# Antibody Substitutions Against a Secretion System Sorting Domain

The target is the secretion system C-terminal sorting domain-containing protein from Emticicia sp. TH156, and the binder is an antibody Fv with a heavy and a light chain. Residues are numbered sequentially along each chain as shown.

Target sequence: MFRKRHINPANPTNDIIKIITPDKIIKKEIFKTDGALLREVTDDSDTIDIADLPTGLYILRVSTPRSIVSYKVIRQ

Starting antibody, the first parent sequence: VH: QVQLQQPGSELVRPGASVKLSCKASGYTIASLFIHWVKQRPGQGLEWIGNILPEFSNINYNEKFKRKATLTVDTSSNTAYMELSSLTSEDSAVYFCTVLGDDYWGQGTSVTVSS VL: DVVMTQTPLSLPVSLGDQASISCRSSQSILNSDGISILHWYLQKPGQSPKLLIYKISERMSGVPDRFSGSGSGTDFTLKISRVEAEDLGVYFCSQDYSSLATFGGGTKLEIK

Structures and effects alike are computed, not measured, and real binding may differ.

## Heavy Thr28 to Asp, Ser31 to Gln, Glu54 to Lys

Our first variant changes two CDR-H1 residues, Thr28 and Ser31, and one in CDR-H2, Glu54. It scores far below the parent sequence, which stays in place. In the parent, heavy Thr28 touches target Phe2, heavy Ser31 rests against Val69 and Ser70 and hydrogen-bonds to the backbone of Ser70, and heavy Glu54 forms a salt bridge with target Lys4. The variant has no reliable modelled pose, so its new contacts are unknown. Putting Lys at 54 sets positive charge facing positive Lys4, a plausible part of the loss, but three substitutions arrive together and none can be singled out.

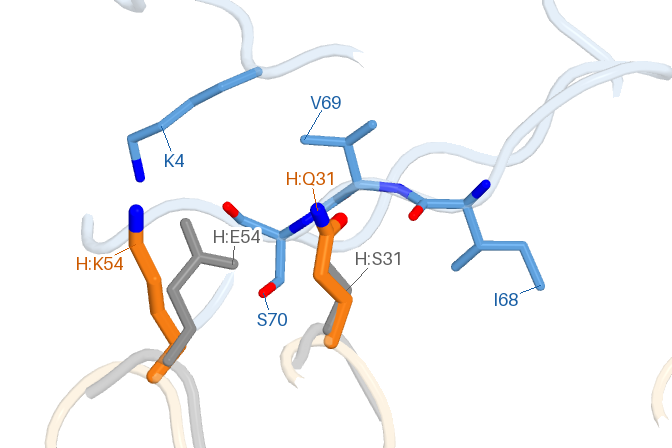
Heavy Ser31 to Gln and Glu54 to Lys, with the old side chains in gray, the new ones in orange and target Lys4, Ile68, Val69 and Ser70 in blue; the variant is laid onto the earlier design's pose. Here and below, any dashes link polar atoms that lie close in one sampled model; the discussion ignores those that don't recur across predictions.

## Heavy Tyr27 to Glu, Light Asp33 to Gly, Light Tyr97 to Phe

Here one substitution falls in CDR-H1, one in CDR-L1 and one in CDR-L3. The variant is a poorer predicted binder, and the parent sequence is kept. Heavy Tyr27 lies against target Phe2, Ser67 and Ile68; light Asp33 pairs its negative charge with target Arg39; light Tyr97 only grazes Ala36. Again the model finds no dependable pose for the variant. Glu lacks the aromatic surface of Tyr, and Gly cannot make a salt bridge, so either change could contribute. The trial doesn't separate them.

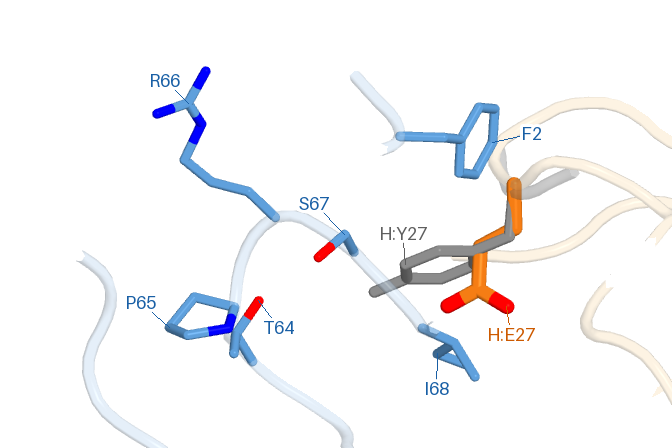
Heavy Tyr27 to Glu, the variant laid onto the earlier design's pose, with target Phe2, Thr64, Pro65, Arg66, Ser67 and Ile68.

## Heavy Glu54 to Ile, Light Asp33 to Tyr, Light Tyr97 to Val

The same two light chain positions change again, this time alongside heavy Glu54 in CDR-H2. Predicted binding is weaker, and we return to the parent sequence. Two charged residues become uncharged: heavy Glu54, which pairs with target Lys4 and hydrogen-bonds to Ser70, and light Asp33, which pairs with Arg39. Losing those charge pairs may explain the drop, though without a trustworthy pose or a separate test, that remains a guess.

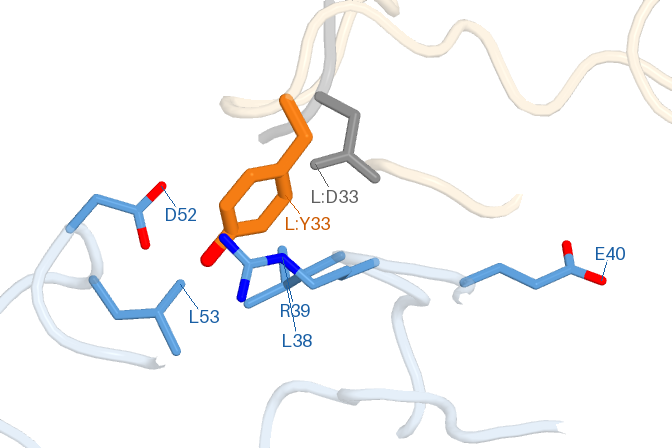
Light Asp33 to Tyr, with target Leu38, Arg39, Glu40, Asp52 and Leu53.

## Heavy Phe55 to Tyr

Now a single substitution in CDR-H2, adding just one hydroxyl group. The predicted effect is strongly negative, so Phe55 remains. In the parent sequence its ring lies across target Ile59, Ser70, Tyr71 and Lys72. The variant yields no confident placement, so we can't see what replaces those contacts. Tyr keeps the aromatic ring but is more polar, and that polarity may sit badly in a contact that includes greasy Ile59.

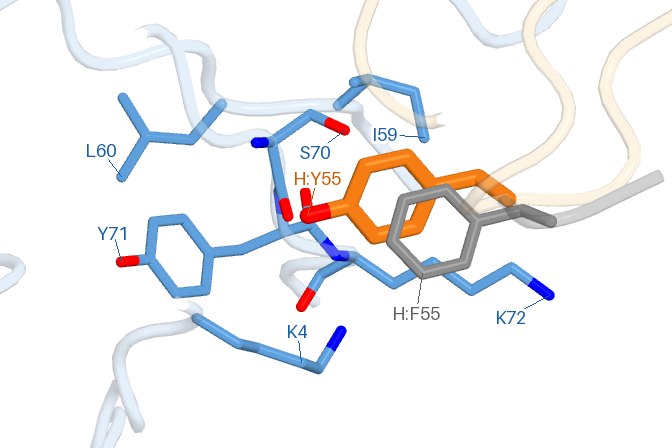
Heavy Phe55 to Tyr, the variant laid onto the earlier design's pose, with target Lys4, Ile59, Leu60, Ser70, Tyr71 and Lys72.

## Heavy Ser31 to Tyr

We return to CDR-H1, with Ser31 changed on its own. Tyr is predicted to diminish binding by a wide margin, and Ser31 is retained. The small Ser rests against target Val69 and Ser70, and its side chain hydrogen-bonds to the backbone of Ser70. Tyr is much larger and may be too big for this spot. The model offers no reliable pose to confirm that.

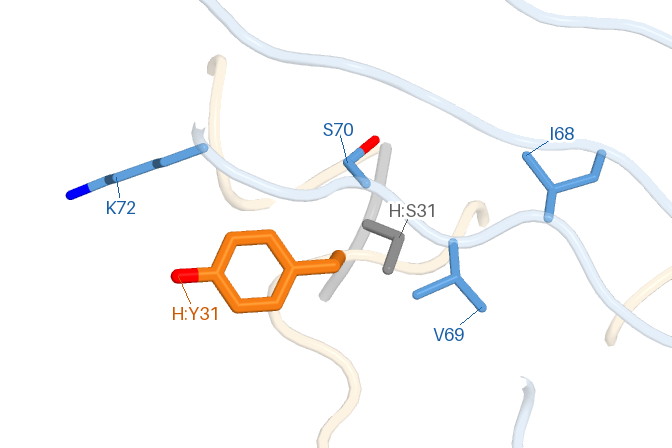
Heavy Ser31 to Tyr, with target Ile68, Val69, Ser70 and Lys72.

## Heavy Ile29 to Leu

This substitution is also in CDR-H1, but at a residue with no steady contact with the target. The variant scores level with the parent sequence and is not carried forward. Leu29 makes no steady contact either. A few hydrogen bonds to target Ser70 shift elsewhere, with no predicted gain or cost. Exchanging one nonpolar residue for another of similar size, away from the target, would be expected to matter little.

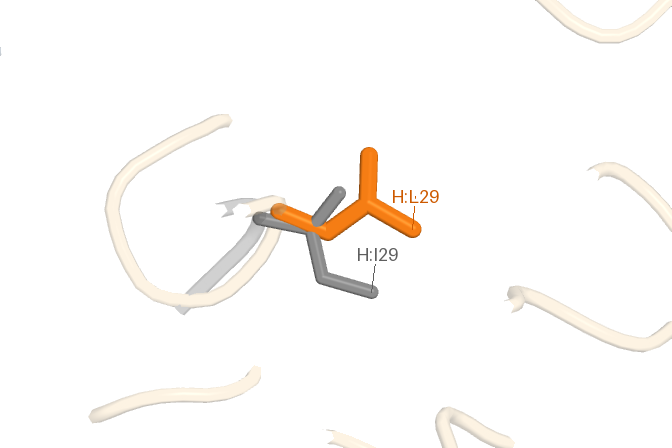
Heavy Ile29 to Leu, with no target residue close enough to be drawn.

## Heavy Asn57 to Ile, Light Ile35 to Leu, Light Asp96 to Thr

One substitution sits in CDR-H2, one in CDR-L1 and one in CDR-L3. Together they make a better predicted binder, and all three join the parent sequence. Heavy Asn57 hydrogen-bonds to the backbone of target Thr33; Ile57 gives that up and rests against Thr33 and Ile59 instead. Light Leu35 gains a marginal touch on Glu40, and light Thr96 on Ala36 and Leu37. Nonpolar contact with Ile59 is a reasonable explanation, but the trio is never split, so the credit is shared.

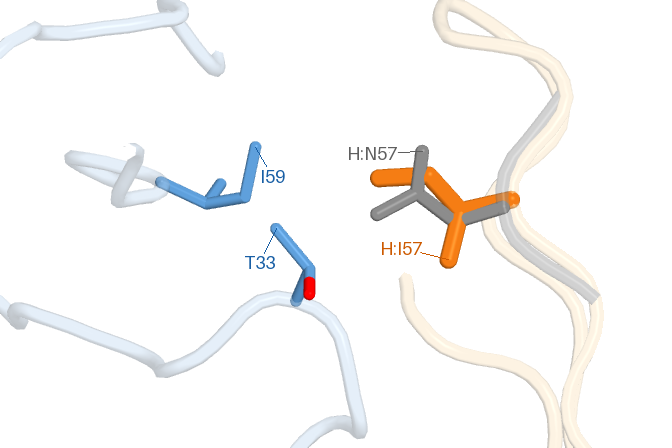
Heavy Asn57 to Ile, with target Thr33 and Ile59.

## Heavy Leu32 to Gly, Phe55 to Met, Asn59 to Phe

All three substitutions are in the heavy chain, the first in CDR-H1 and the others in CDR-H2. The variant scores far below the parent sequence and is dropped. Leu32 rests against target Ile68, Phe55 covers Ile59 through Lys72, and Asn59 hydrogen-bonds to the backbone of Thr33 while touching Asp34. No dependable pose survives. Gly removes Leu32's whole side chain, a likely cost, but the blame can't be divided among the three.

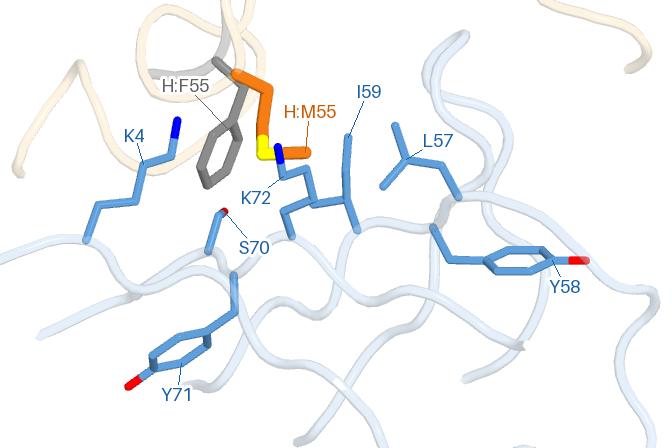
Heavy Phe55 to Met, with target Lys4, Leu57, Tyr58, Ile59, Ser70, Tyr71 and Lys72.

## Heavy Asn59 to Asp

Asn59 in CDR-H2 now changes alone, to its acidic near-twin. Predicted binding is much weaker, and Asn stays. Asn59 hydrogen-bonds to the backbone of target Thr33 and lies against Asp34. Asp59 loses both contacts and brings a negative charge close to the negative Asp34. With size almost unchanged, charge repulsion is the likeliest reason.

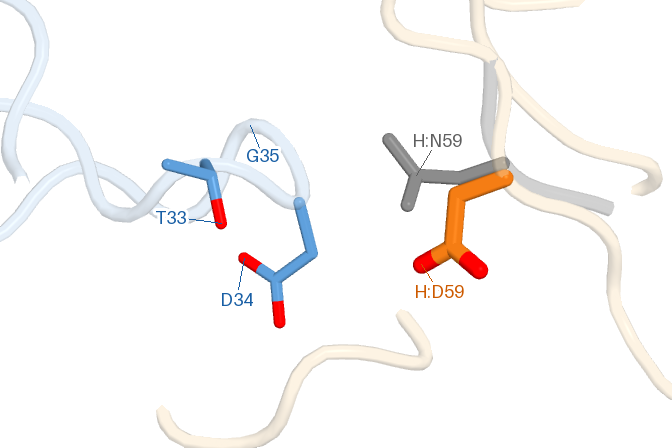
Heavy Asn59 to Asp, with target Thr33, Asp34 and Gly35.

## Light Tyr54 to Pro

This light chain framework residue touches target Glu40 and hydrogen-bonds to it. Replacing it with Pro brings no real change in predicted binding, and the parent sequence carries on with Tyr. Pro54 has no steady contact with the target, so everything Tyr54 offers is gone. The model apparently gives those contacts little weight. Heavy Ser31 does gain a side-chain hydrogen bond to the backbone of Ser70, which might offset some of the loss.

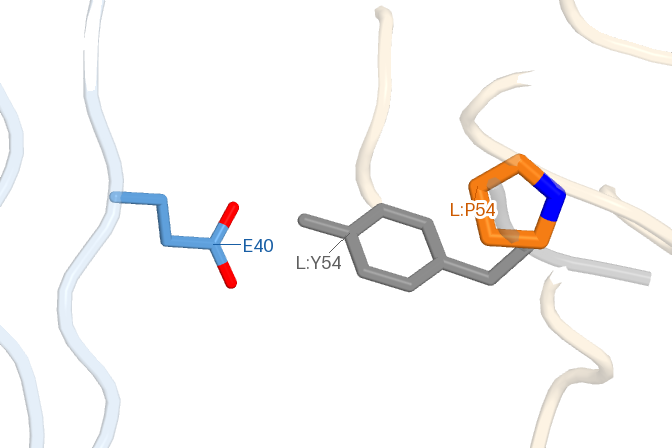
Light Tyr54 to Pro, with target Glu40.

## Heavy Phe33 to Tyr

Here is another Phe to Tyr exchange, this time in CDR-H1. The variant is a far poorer predicted binder, and Phe33 stays. On paper it looks richer: Phe33 touches target Phe31, Thr33 and Gly35, while Tyr33 keeps those, adds Asp34 and hydrogen-bonds to the backbone of Lys32 and Thr33. Yet the whole pose shifts, and heavy Asn59 loses its hydrogen bond to Thr33. The added polar hydroxyl may force that move, at a cost the new bonds don't repay.

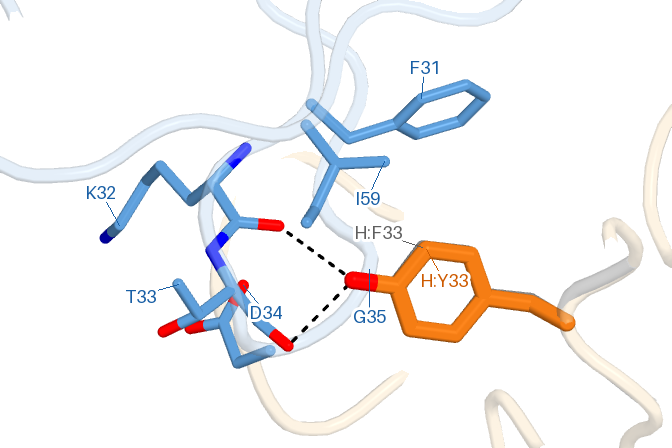
Heavy Phe33 to Tyr, with target Phe31, Lys32, Thr33, Asp34, Gly35 and Ile59.

## Heavy Gly100 to Pro

Gly100, in CDR-H3, has no steady contact with the target. Pro at this position is predicted to boost binding, and it enters the parent sequence. Pro100 now rests against target Phe31. Gly has no side chain to offer, so the new nonpolar contact is the likely source of the gain. This substitution is tested alone, so the credit is its own.

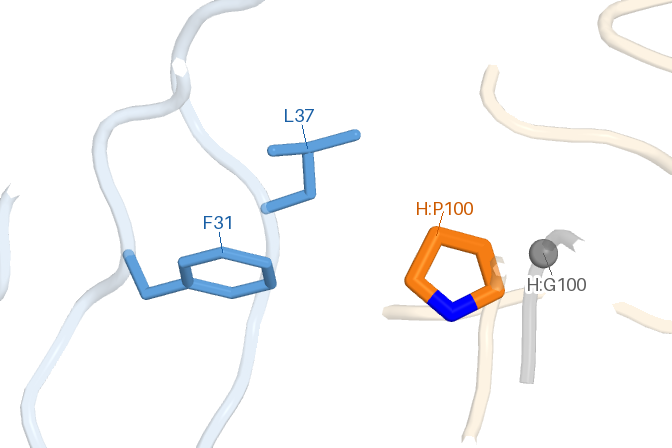
Heavy Gly100 to Pro, with target Phe31 and Leu37.

## Heavy Ser31 to His

Position 31 in CDR-H1 comes up again, with a ring smaller than Tyr's. Predicted binding is stronger, and His31 is carried forward. Ser31 touches target Val69 and hydrogen-bonds to Ser70 through both its backbone and its side chain. His31 keeps all of that and adds contact with Ser70. The extra surface, gained without giving up a hydrogen bond, probably accounts for the improvement.

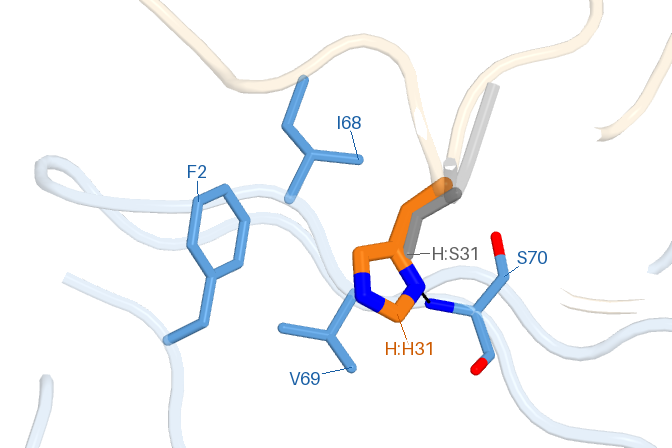
Heavy Ser31 to His, with target Phe2, Ile68, Val69 and Ser70.

## Light Asp33 to Phe, Ile37 to Leu, Glu58 to Asn, Leu100 to Pro

Four light chain substitutions come together: two in CDR-L1, one in CDR-L2 and one in CDR-L3. The predicted effect is positive, and all four are kept. Light Asp33 pairs with target Arg39 but also sits near the negative Asp52. Phe33 trades that mixed setting for nonpolar contact with Leu38, Leu53 and Pro54, a plausible benefit. Leu37 makes only marginal contacts, and neither Asn58 nor Pro100 steadily touches the target. Phe33 shows the largest change in contact, but the gain belongs to the group.

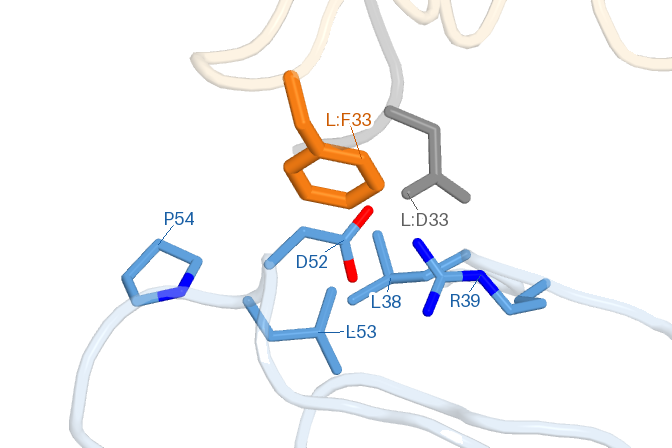
Light Asp33 to Phe, the old binder laid onto the new pose, with target Leu38, Arg39, Asp52, Leu53 and Pro54.

## Heavy His31 to Asp, Leu32 to Met, Asp101 to Gly, Light Ser99 to Arg

Three heavy chain substitutions, two in CDR-H1 and one in CDR-H3, meet one in CDR-L3. This variant scores far below the parent sequence, which is left unchanged. Asp31 keeps its hydrogen bonds to target Ser70 but loses contact with Ile68. Met32 only grazes Ile68, where Leu32 touches both Ile68 and Arg61. Gly101 cannot form Asp101's salt bridge with Arg61, a likely cost. Light Arg99 gains contact with Asp34, evidently not enough to compensate. The individual shares remain unknown.

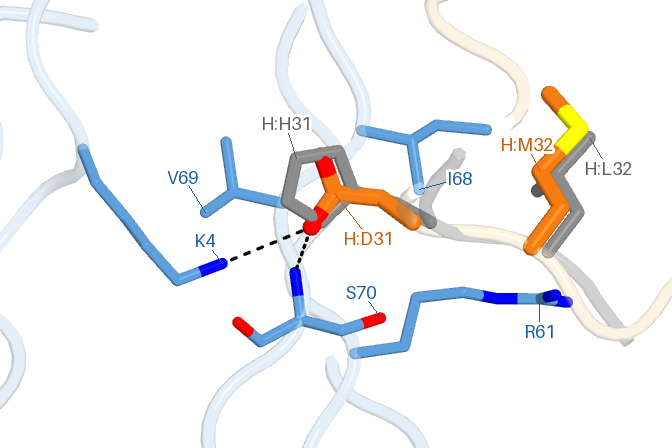
Heavy His31 to Asp and Leu32 to Met, with target Lys4, Arg61, Ile68, Val69 and Ser70.

## Light Lys55 to Asp

A single substitution in CDR-L2 reverses a charge. The variant is a poorer predicted binder, and Lys55 stays. Lys55 forms a salt bridge with target Glu40 and hydrogen-bonds to the backbone of Leu38. Asp55 has no steady contact with the target. A negative side chain cannot pair with the negative Glu40, which probably explains the loss.

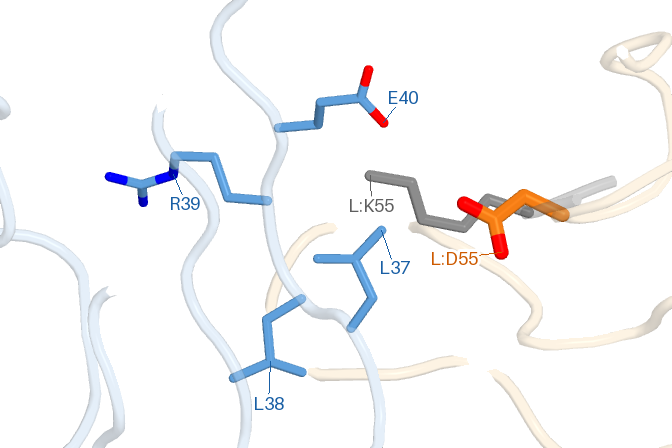
Light Lys55 to Asp, with target Leu37, Leu38, Arg39 and Glu40.

## Heavy Asn50 to Ser

In CDR-H2, Asn50 hydrogen-bonds to the backbone of target Asp34. Changing it to Ser leaves predicted binding about where it was, and the parent sequence keeps Asn. Ser50 is smaller but still polar, and it makes the same hydrogen bond, which fits the flat result. Small contact changes elsewhere go both ways.

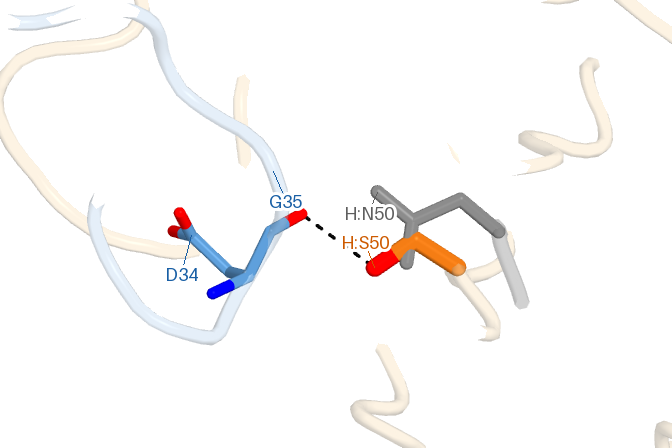
Heavy Asn50 to Ser, with target Asp34 and Gly35.

## Light Ser32 to Leu

Light Ser32, in CDR-L1, makes only slight contact with target Pro54. With Leu in its place the variant is predicted to bind about equally well, so Ser is retained. Leu32 rests more fully against Pro54, as a larger nonpolar side chain might. Meanwhile heavy Phe33 loses contact with Ile59, and light Tyr54 its hydrogen bond to Glu40. These changes may roughly cancel.

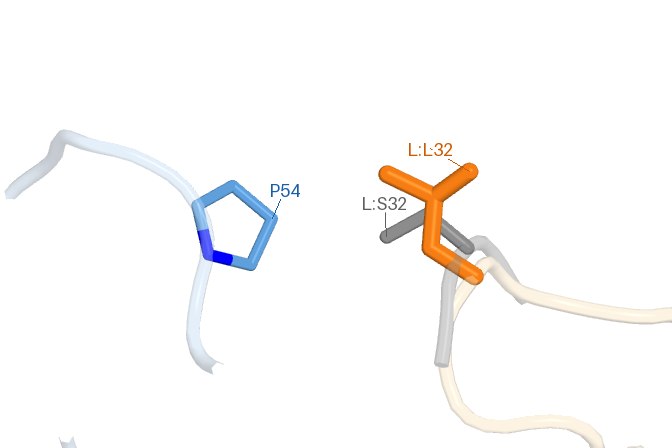
Light Ser32 to Leu, with target Pro54.

## The Best Design

The overall best is the parent sequence as it stands after light Asp33 to Phe and its three companions, and it is a far better predicted binder than the starting antibody. It carries heavy His31, Ile57 and Pro100, and light Phe33, Leu35, Leu37, Asn58, Thr96 and Pro100.

Best design: VH: QVQLQQPGSELVRPGASVKLSCKASGYTIAHLFIHWVKQRPGQGLEWIGNILPEFSIINYNEKFKRKATLTVDTSSNTAYMELSSLTSEDSAVYFCTVLPDDYWGQGTSVTVSS VL: DVVMTQTPLSLPVSLGDQASISCRSSQSILNSFGLSLLHWYLQKPGQSPKLLIYKISNRMSGVPDRFSGSGSGTDFTLKISRVEAEDLGVYFCSQTYSSPATFGGGTKLEIK

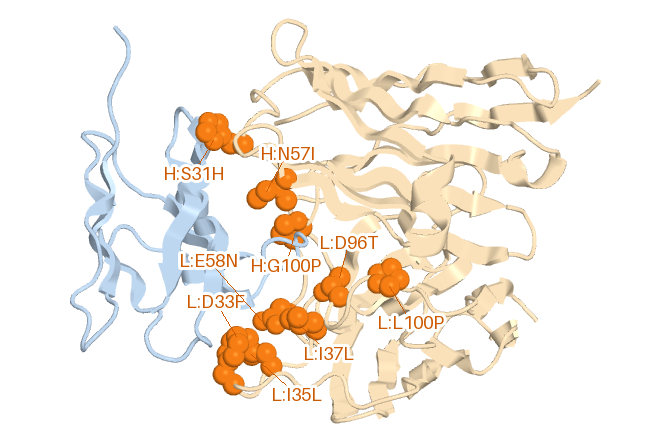
The whole final complex, with the target in pale blue, the binder in pale orange and the side chains that differ from the start as orange spheres.

## What This Target Wants From a Binder

The predictions favor a nonpolar heavy chain center. Phe33 and Phe55 both do much worse as Tyr, so those two places call for an aromatic ring without a hydroxyl. Pro100 adds useful contact with target Phe31. Ile57 fits the same pattern beside Ile59, though it is tested only in company.

Around that center, the predictions favor polar groups matched to their neighbors. Heavy position 31 favors His over Ser, and Ser over the larger Tyr. Heavy 59 wants a neutral Asn beside target Asp34, not an acid. Heavy 50 needs a small polar side chain that can reach the backbone of Asp34, and Asn and Ser serve equally.

On the light chain, Lys55 suits target Glu40, and an acid there is best avoided. Phe33 beside Leu38, Leu53 and Pro54 looks promising, but its benefit is not isolated. Nor is the value of heavy Asp101 opposite Arg61, of heavy Leu32, or of heavy Tyr27, though variants that replace them all fare worse. Heavy 29 and light 32 and 54 tolerate the changes tried, so they seem less pressing places to look for gains.